# Reading a nanobody interface on a TIGR00725 family protein

The surface covered by our binder consists of two helical stretches and their neighboring loops, offering a mix of hydrophobic, polar and charged side chains. It belongs to a TIGR00725 family protein from Bacillota, possibly a single domain of it. The binder is a 115-residue nanobody.

Target sequence: MKIMIAGAWDETNENLLSSAFQIAKVAAEKKHIIITGGGTGIPNSATHGALAVNGISIAYSNEGHCEGGHEPATFRVATEMGWDGRSVLAVKSSDLLIVIGGCNGTLNEITLAYLNNIPIWVLEDSSEMICRLKNFLYEGKYIDKRKNVEIEFFNSAQSMIEKLNSKNILQN

Starting nanobody: QVQLVESGGGLVQAGGSLRLSCAASGFTIKKRLNYWYRQAPGKEREWVAAIINKDSLKEYADSVKGRFTISRDNAKNTVYLQMNSLKPEDTAVYYCYVDYGKDYWGQGTQVTVSA

Co-folded model of the target and the binder:
């Protein structure tokens, strides 16, 4: 699978950064490809998690070809599409969206995944936005009554890792 | 204003040890991802070690596991790389790297390991 790991570029919580690293490391050990929007914080931690096991990662950058990039990503896609346009490509290239904290940019990626029927896993209570989103949801798990995909909440990085190691990661 | 300054490199015989330091200024390293990279002559820059949490999450490239130890002193705003049992193939320029709004690299410190 291609698994996007999303979260804040300016994340400073060491537990969230560690969670992103370990989740990406386990996913890459299982031969999943790690997708990020590039940049710093959660995306950077996820990319290094994949690198720690010689895994494959793809960074969809809003930057141009000649600008600096994430040296650890296996592939860098220099989109020049701006922050929001890059997110469309990153999300639509993914089979699963994993969310670790984040603010409005991450919320945009959640709604893009929902509109495209891409499964969404969220680290519970990982940011104020995530706490508020949880209270917004129809039946605690859908963005609206269309019920495109369930937003699945995990109470820990370890529970997410346990599901990544299971035989039924995506049921459908 | 963000600066990373590596020190502690030098010439050492195989089997020897060195301790590299990366002193950061303009930001606090304890809430950032801290890495060591190296670049040997004519090769691509390669990742060596990462530290996310000083107590529990440290990771190493396979080529250095068991020989190198990354650590962080938050009071001194400094990241260290303890390099033991050095081999000639460890000869490289060593860079510290921190993500802080963008990619920040130190100027590098040369490590030369003679046979």

Every structure and effect described here is a model's prediction, plausible but untested by experiment. Residues are numbered sequentially along each chain, without an antibody numbering scheme. Each round edits the template, meaning the best design so far.

## Round 1: p.Leu33Arg

The binder's Leu33, in CDR1, rests against target Leu17, Asn44 and Ser45. We flag p.Leu33Arg as probably binding far more loosely than the template. The model cannot place this variant reliably, perhaps because a partly hydrophobic site accommodates a charge poorly. We keep leucine.

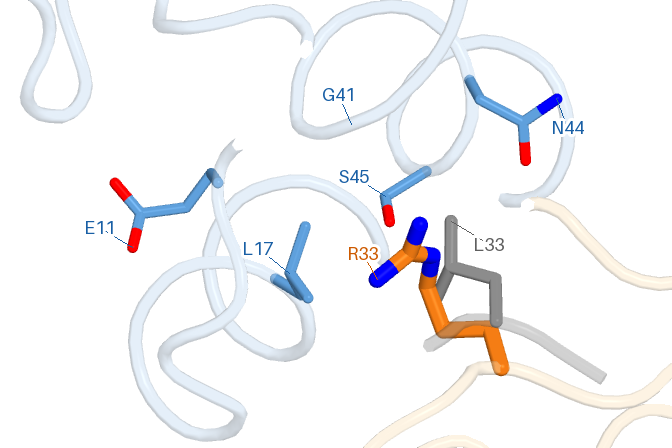
Close-up of p.Leu33Arg near target Leu17, Asn44 and Ser45, with the old side chain gray, the new one orange and target residues blue. Here and below, any dashes link polar atoms that lie close in one sampled model; only those that persist from model to model count as bonds in the text.

## Round 2: p.Leu33Tyr

The same leucine, beside target Leu17, Asn44 and Ser45, now becomes aromatic. For binding, p.Leu33Tyr is predicted to be strongly detrimental. Again no dependable binding geometry emerges; a broad, rigid ring may not fit here. The template stands.

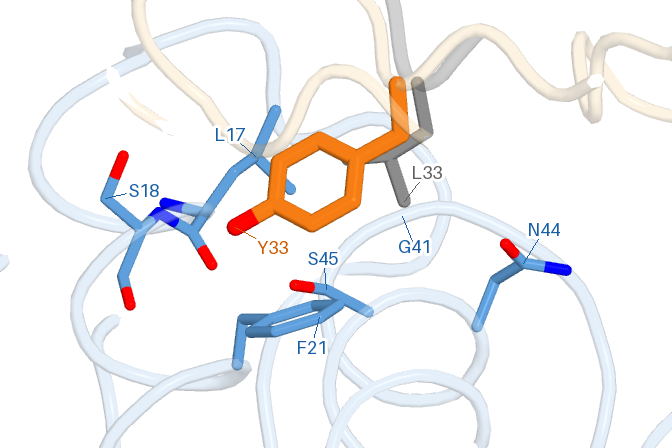
The p.Leu33Tyr variant laid onto the template's pose, near target Leu17, Phe21 and Asn44.

## Round 3: p.Leu33Met

Methionine next replaces Leu33 against target Leu17, Asn44 and Ser45. Once p.Leu33Met is made, the binder is expected to grip more tightly, and this variant becomes the template.

Met33 keeps Leu17 and trades the polar pair for Phe21. Binder Asn53 gains contact with target Glu14 and a hydrogen bond to Asn15, while binder Tyr35 loses its bond to Asn44. A slim, flexible, uncharged chain plausibly reaches this hydrophobic patch better than leucine, arginine or tyrosine.

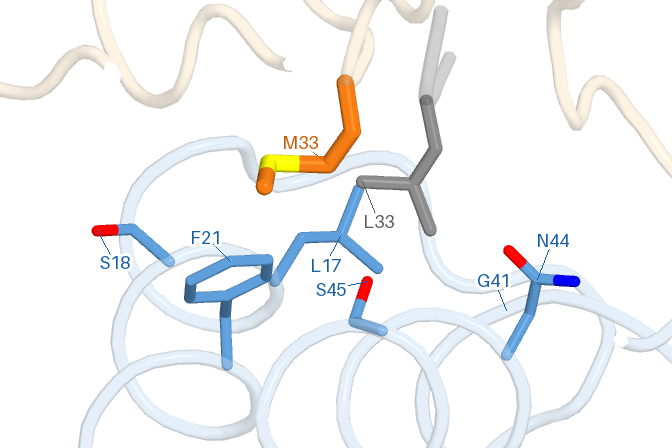
Close-up of p.Leu33Met with target Leu17, Phe21, Asn44 and Ser45.

## Round 4: p.Arg32Gly and p.Ile52His

Binder Arg32 in CDR1 hydrogen-bonds to the backbone of target Glu11, and Ile52 in CDR2 lies against target Ser18 and Phe21. The pair's predicted effect on binding is highly unfavorable, so we discard it. The variant's placement is uncertain. Losing the hydrogen bond or putting a polar ring beside Phe21 could each be responsible.

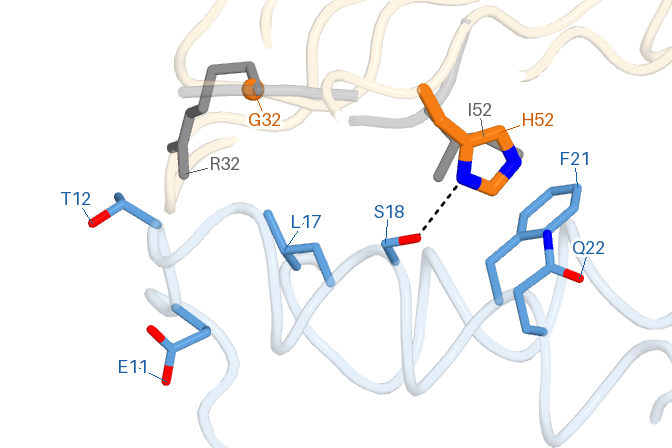
Close-up of p.Ile52His and p.Arg32Gly with target Glu11, Ser18 and Phe21.

## Round 5: p.Arg32Ser and p.Glu59Phe

Besides Arg32, with its bond to target Glu11, this round changes CDR2's Glu59, which touches target Phe21 and forms a salt bridge with Lys25. We flag the pair as probably much looser than the template and drop it. No trustworthy complex results. Phenylalanine cannot make a salt bridge and serine lacks arginine's reach, but we cannot separate these costs.

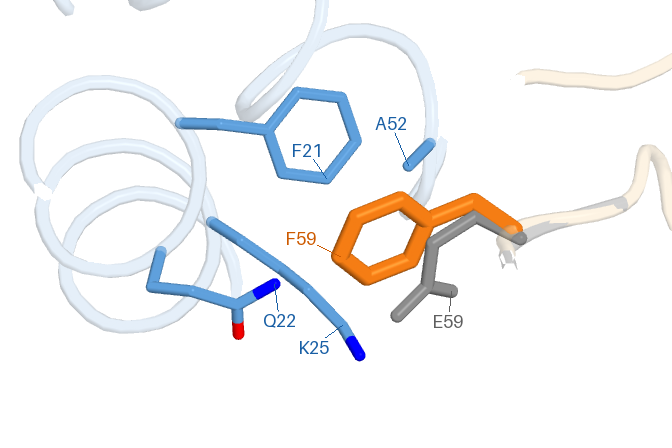
The p.Glu59Phe edit near target Phe21 and Lys25, with the variant laid onto the template's pose.

## Round 6: p.Lys54Gln and p.Asp103Glu

Binder Lys54 in CDR2 grazes target Glu14, while Asp103 in CDR3 sits against target His70. For binding, these edits are predicted to be detrimental, and neither is kept.

Gln54 finds no lasting partner, Glu103 approaches target Glu71, and binder Asn53 loses its bond to Asn15. Repulsion between the glutamates may contribute, although the change at 54 could also matter.

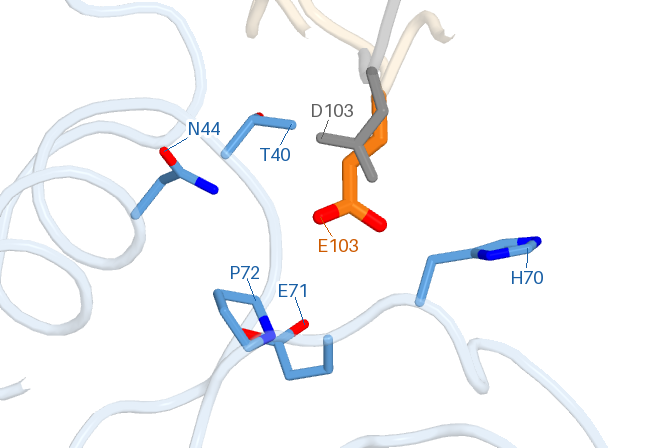
Close-up of p.Asp103Glu with target His70, Glu71 and Pro72.

## Round 7: p.Asp103Gly

Here Asp103, the binder's contact with target His70, changes alone. With p.Asp103Gly, the expected grip is far looser, so aspartate stays.

Gly103 only brushes target Thr40. Binder Met33 exchanges Phe21 for Ser45, and Asn53 loses its bond to Asn15, although Tyr35 regains Asn44. Aspartate may be just long enough to brace against His70 without nearing Glu71, and glycine may also loosen the loop.

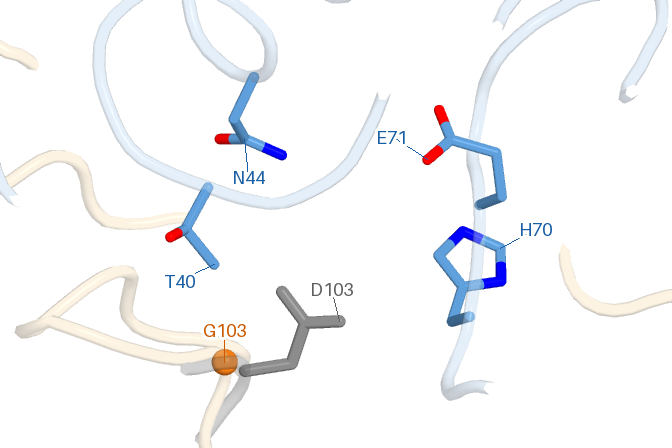
Close-up of p.Asp103Gly with target Thr40, His70 and Glu71.

## Round 8: p.Tyr100Asn and p.Gly101Lys

In the binder's CDR3, Tyr100 has no persistent target contact and Gly101 skims target Trp9 and Thr40. The predicted effect on binding is favorable, and both edits enter the template.

Asn100 remains without a partner, but Lys101 lies against target Trp9 and Asp10, where a long chain with a positive tip seems well suited. Binder Lys31 gains contact with Glu14 and Tyr35 bonds to Asn44 again, while the Ile52 contact with Ser18 and the Asn53 bond to Asn15 disappear. Neither edit is tested alone, so they share the credit.

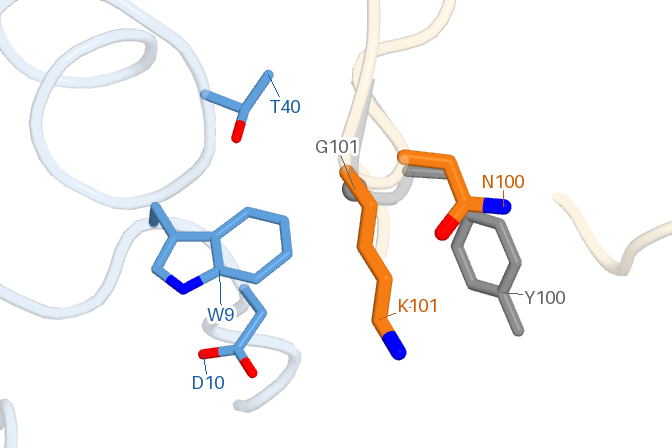
Close-up of p.Gly101Lys and p.Tyr100Asn with target Trp9, Asp10 and Thr40.

## Round 9: p.Lys31Arg and p.Asp99Gln

Binder Lys31 in CDR1 touches target Glu14 and makes a backbone hydrogen bond with it. Asp99 in CDR3 meets target Thr40 and Asn44 and bonds to the Gly41 backbone. We flag this pair as probably far looser and set it aside. The model settles on no clear arrangement. Glutamine may overshoot a site suited to aspartate, though arginine could share the blame.

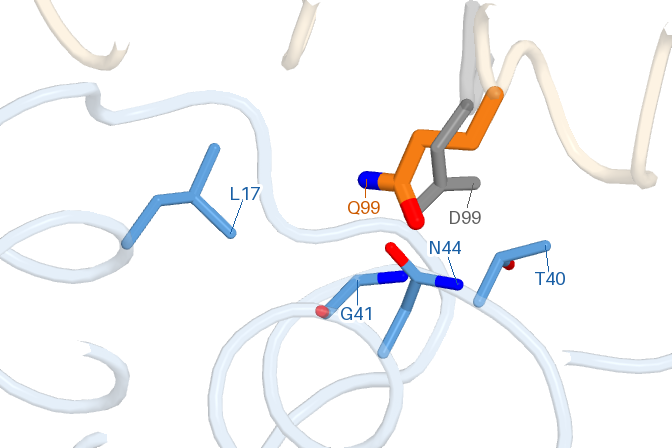
Close-up of p.Asp99Gln with target Thr40, Gly41 and Asn44.

## Round 10: p.Leu57Ser

The binder's Leu57, in CDR2, covers target Ser18 and Phe21. For binding, p.Leu57Ser is predicted to be detrimental, so leucine remains.

Ser57 makes only glancing contact with Ser18. Binder Ile52 moves from Glu14 and Leu17 to Ser18 and Phe21, a rearrangement that apparently fails to make up for the missing leucine.

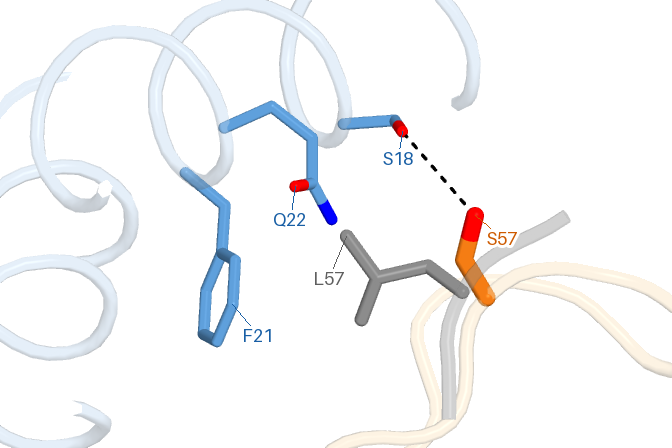
Close-up of p.Leu57Ser with target Ser18, Phe21 and Gln22.

## Round 11: p.Tyr35Trp and p.Tyr97Leu

Binder Tyr35 in CDR1 leans on target His48 and hydrogen-bonds to it and to Asn44. Tyr97 in CDR3 also bonds to Asn44. Once both are replaced, the expected grip is much looser, and we keep the tyrosines. The docking is unreliable, possibly because both hydroxyls are gone or because tryptophan crowds His48.

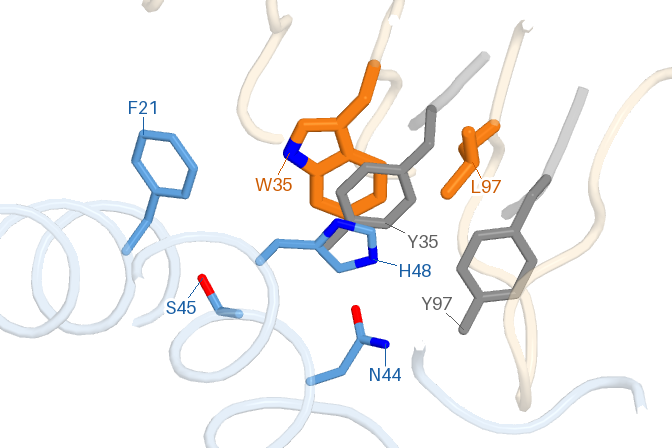
Close-up of p.Tyr35Trp and p.Tyr97Leu with target Asn44 and His48.

## Round 12: p.Leu57Tyr

We return to binder Leu57, over target Ser18 and Phe21. The predicted effect of p.Leu57Tyr on binding is unfavorable, leaving the template unchanged.

Tyr57 contacts Phe21 and Gln22, binder Ile52 picks up Ser18, and framework Trp105 bonds to target His70. These contacts do not explain the decline.

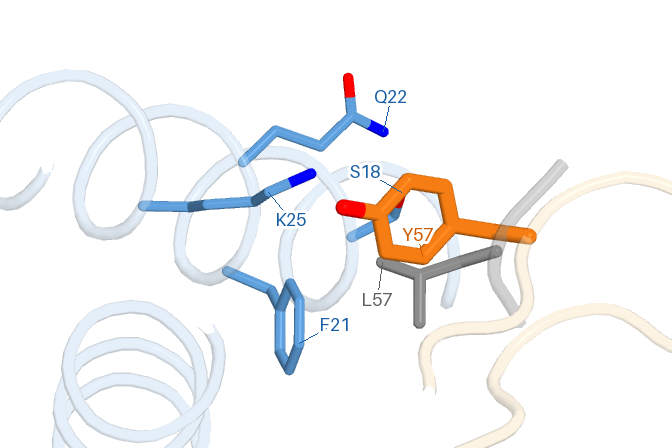
Close-up of p.Leu57Tyr with target Ser18, Phe21 and Gln22.

## Round 13: p.Ile52Leu and p.Leu57Glu

In the template, binder Ile52 touches target Glu14 and Leu17, while Leu57 touches Ser18 and Phe21. We flag this pair as probably tighter, and it becomes the new template.

Leu52 now lies against Phe21 and Gln22, and Glu57 lightly meets Ser18 and Gln22. Binder Met33 adds Ser18, and Asn53 bonds to Asn15 and Ser18; Lys31 releases Glu14, and Tyr35 loses its bond to Asn44. Leu52 may take over covering Phe21, freeing position 57 to be polar, but neither edit's contribution is isolated.

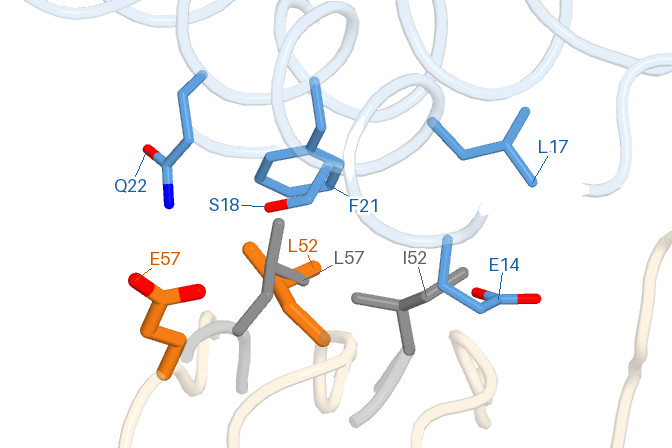
Close-up of p.Ile52Leu and p.Leu57Glu with target Ser18, Phe21 and Gln22.

## Round 14: p.Arg32Phe and p.Tyr97Ile

Binder Arg32 now forms a salt bridge with target Glu14, and Tyr97 still hydrogen-bonds to target Asn44. For binding, these edits are predicted to be severely detrimental, and we reject them. The model offers no convincing placement. Neither new side chain can supply the lost polar interaction, so either may be at fault.

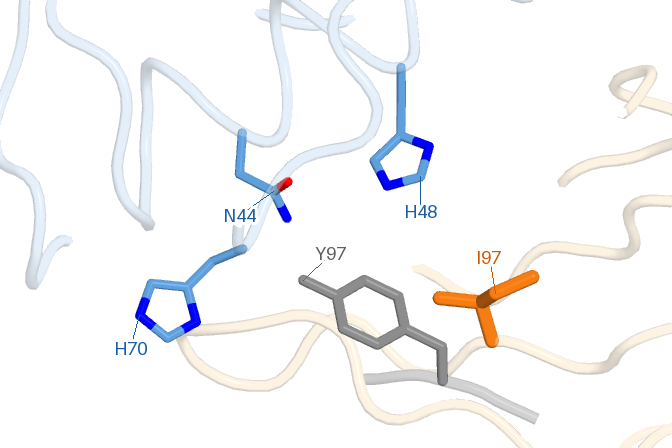
Close-up of p.Tyr97Ile with target Asn44, His48 and His70.

## Round 15: p.Tyr35Asp

Binder Tyr35 rests against target His48. Once p.Tyr35Asp is made, the binder is expected to grip far more loosely, so tyrosine stays.

Asp35 hydrogen-bonds to His48, but the binder shifts. Met33 leaves Leu17, Ser18 and Phe21 for His48, while binder Lys31 gains Glu14 and Tyr37 bonds to the His70 backbone. The tyrosine ring probably helps position the whole interface.

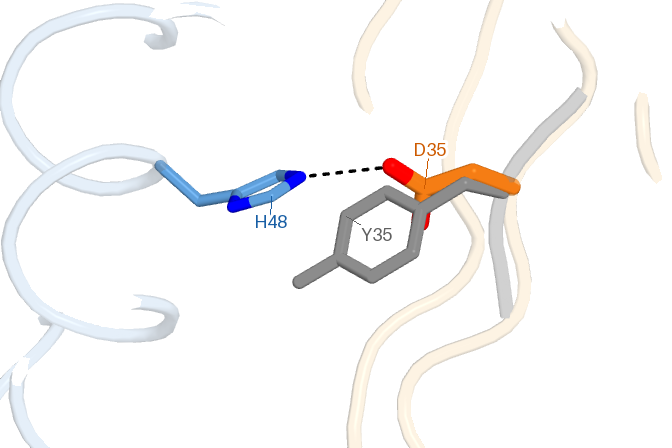
Close-up of p.Tyr35Asp with target His48, the old binder laid onto the new pose.

## What this target asks of a binder

The best design comes from round 13 and carries p.Leu33Met, p.Ile52Leu, p.Leu57Glu, p.Tyr100Asn and p.Gly101Lys. Its interface is modelled with confidence, and it is predicted to bind far better than the starting nanobody.

Final nanobody: QVQLVESGGGLVQAGGSLRLSCAASGFTIKKRMNYWYRQAPGKEREWVAAILNKDSEKEYADSVKGRFTISRDNAKNTVYLQMNSLKPEDTAVYYCYVDNKKDYWGQGTQVTVSA

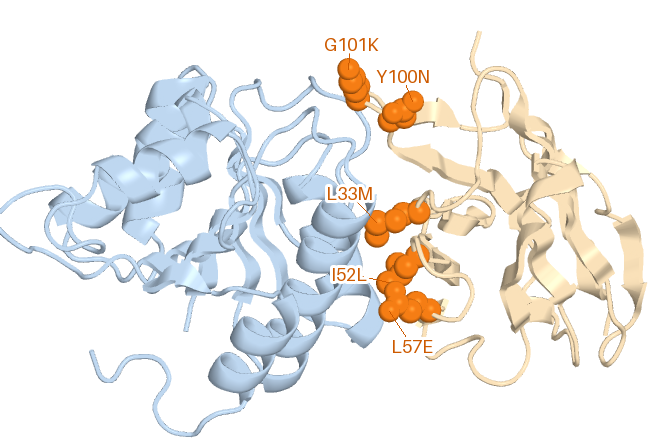
The whole final complex, with the target pale blue, the binder pale orange and side chains that differ from the start as orange spheres.

The predictions favor aliphatic cover over target Leu17 and Phe21: flexible methionine at binder position 33, and leucine at 52 when paired with Glu57. They favor the binder's Tyr35 ring against His48. Framework Tyr37, Trp47 and Trp105, never varied, extend the interface across target His48, Leu51, Ala52 and His70.

Around this center, the favored design matches polar partners, binder first: Arg32 with Glu14, Asn53 with Asn15 and Ser18, Glu59 with Lys25, Tyr97 with Asn44, and Asp99 with the Gly41 backbone. It also keeps a short aspartate at 103 and places Lys101 by target Asp10 and Thr12. Support for most of these is indirect, coming from paired edits or contacts alone.

The predictions argue against arginine or tyrosine at 33, aspartate at 35, glycine at 103, and serine or tyrosine at 57 alongside Ile52. More tentatively, they discourage removing the polar partners above or extending a negative charge toward target Glu71.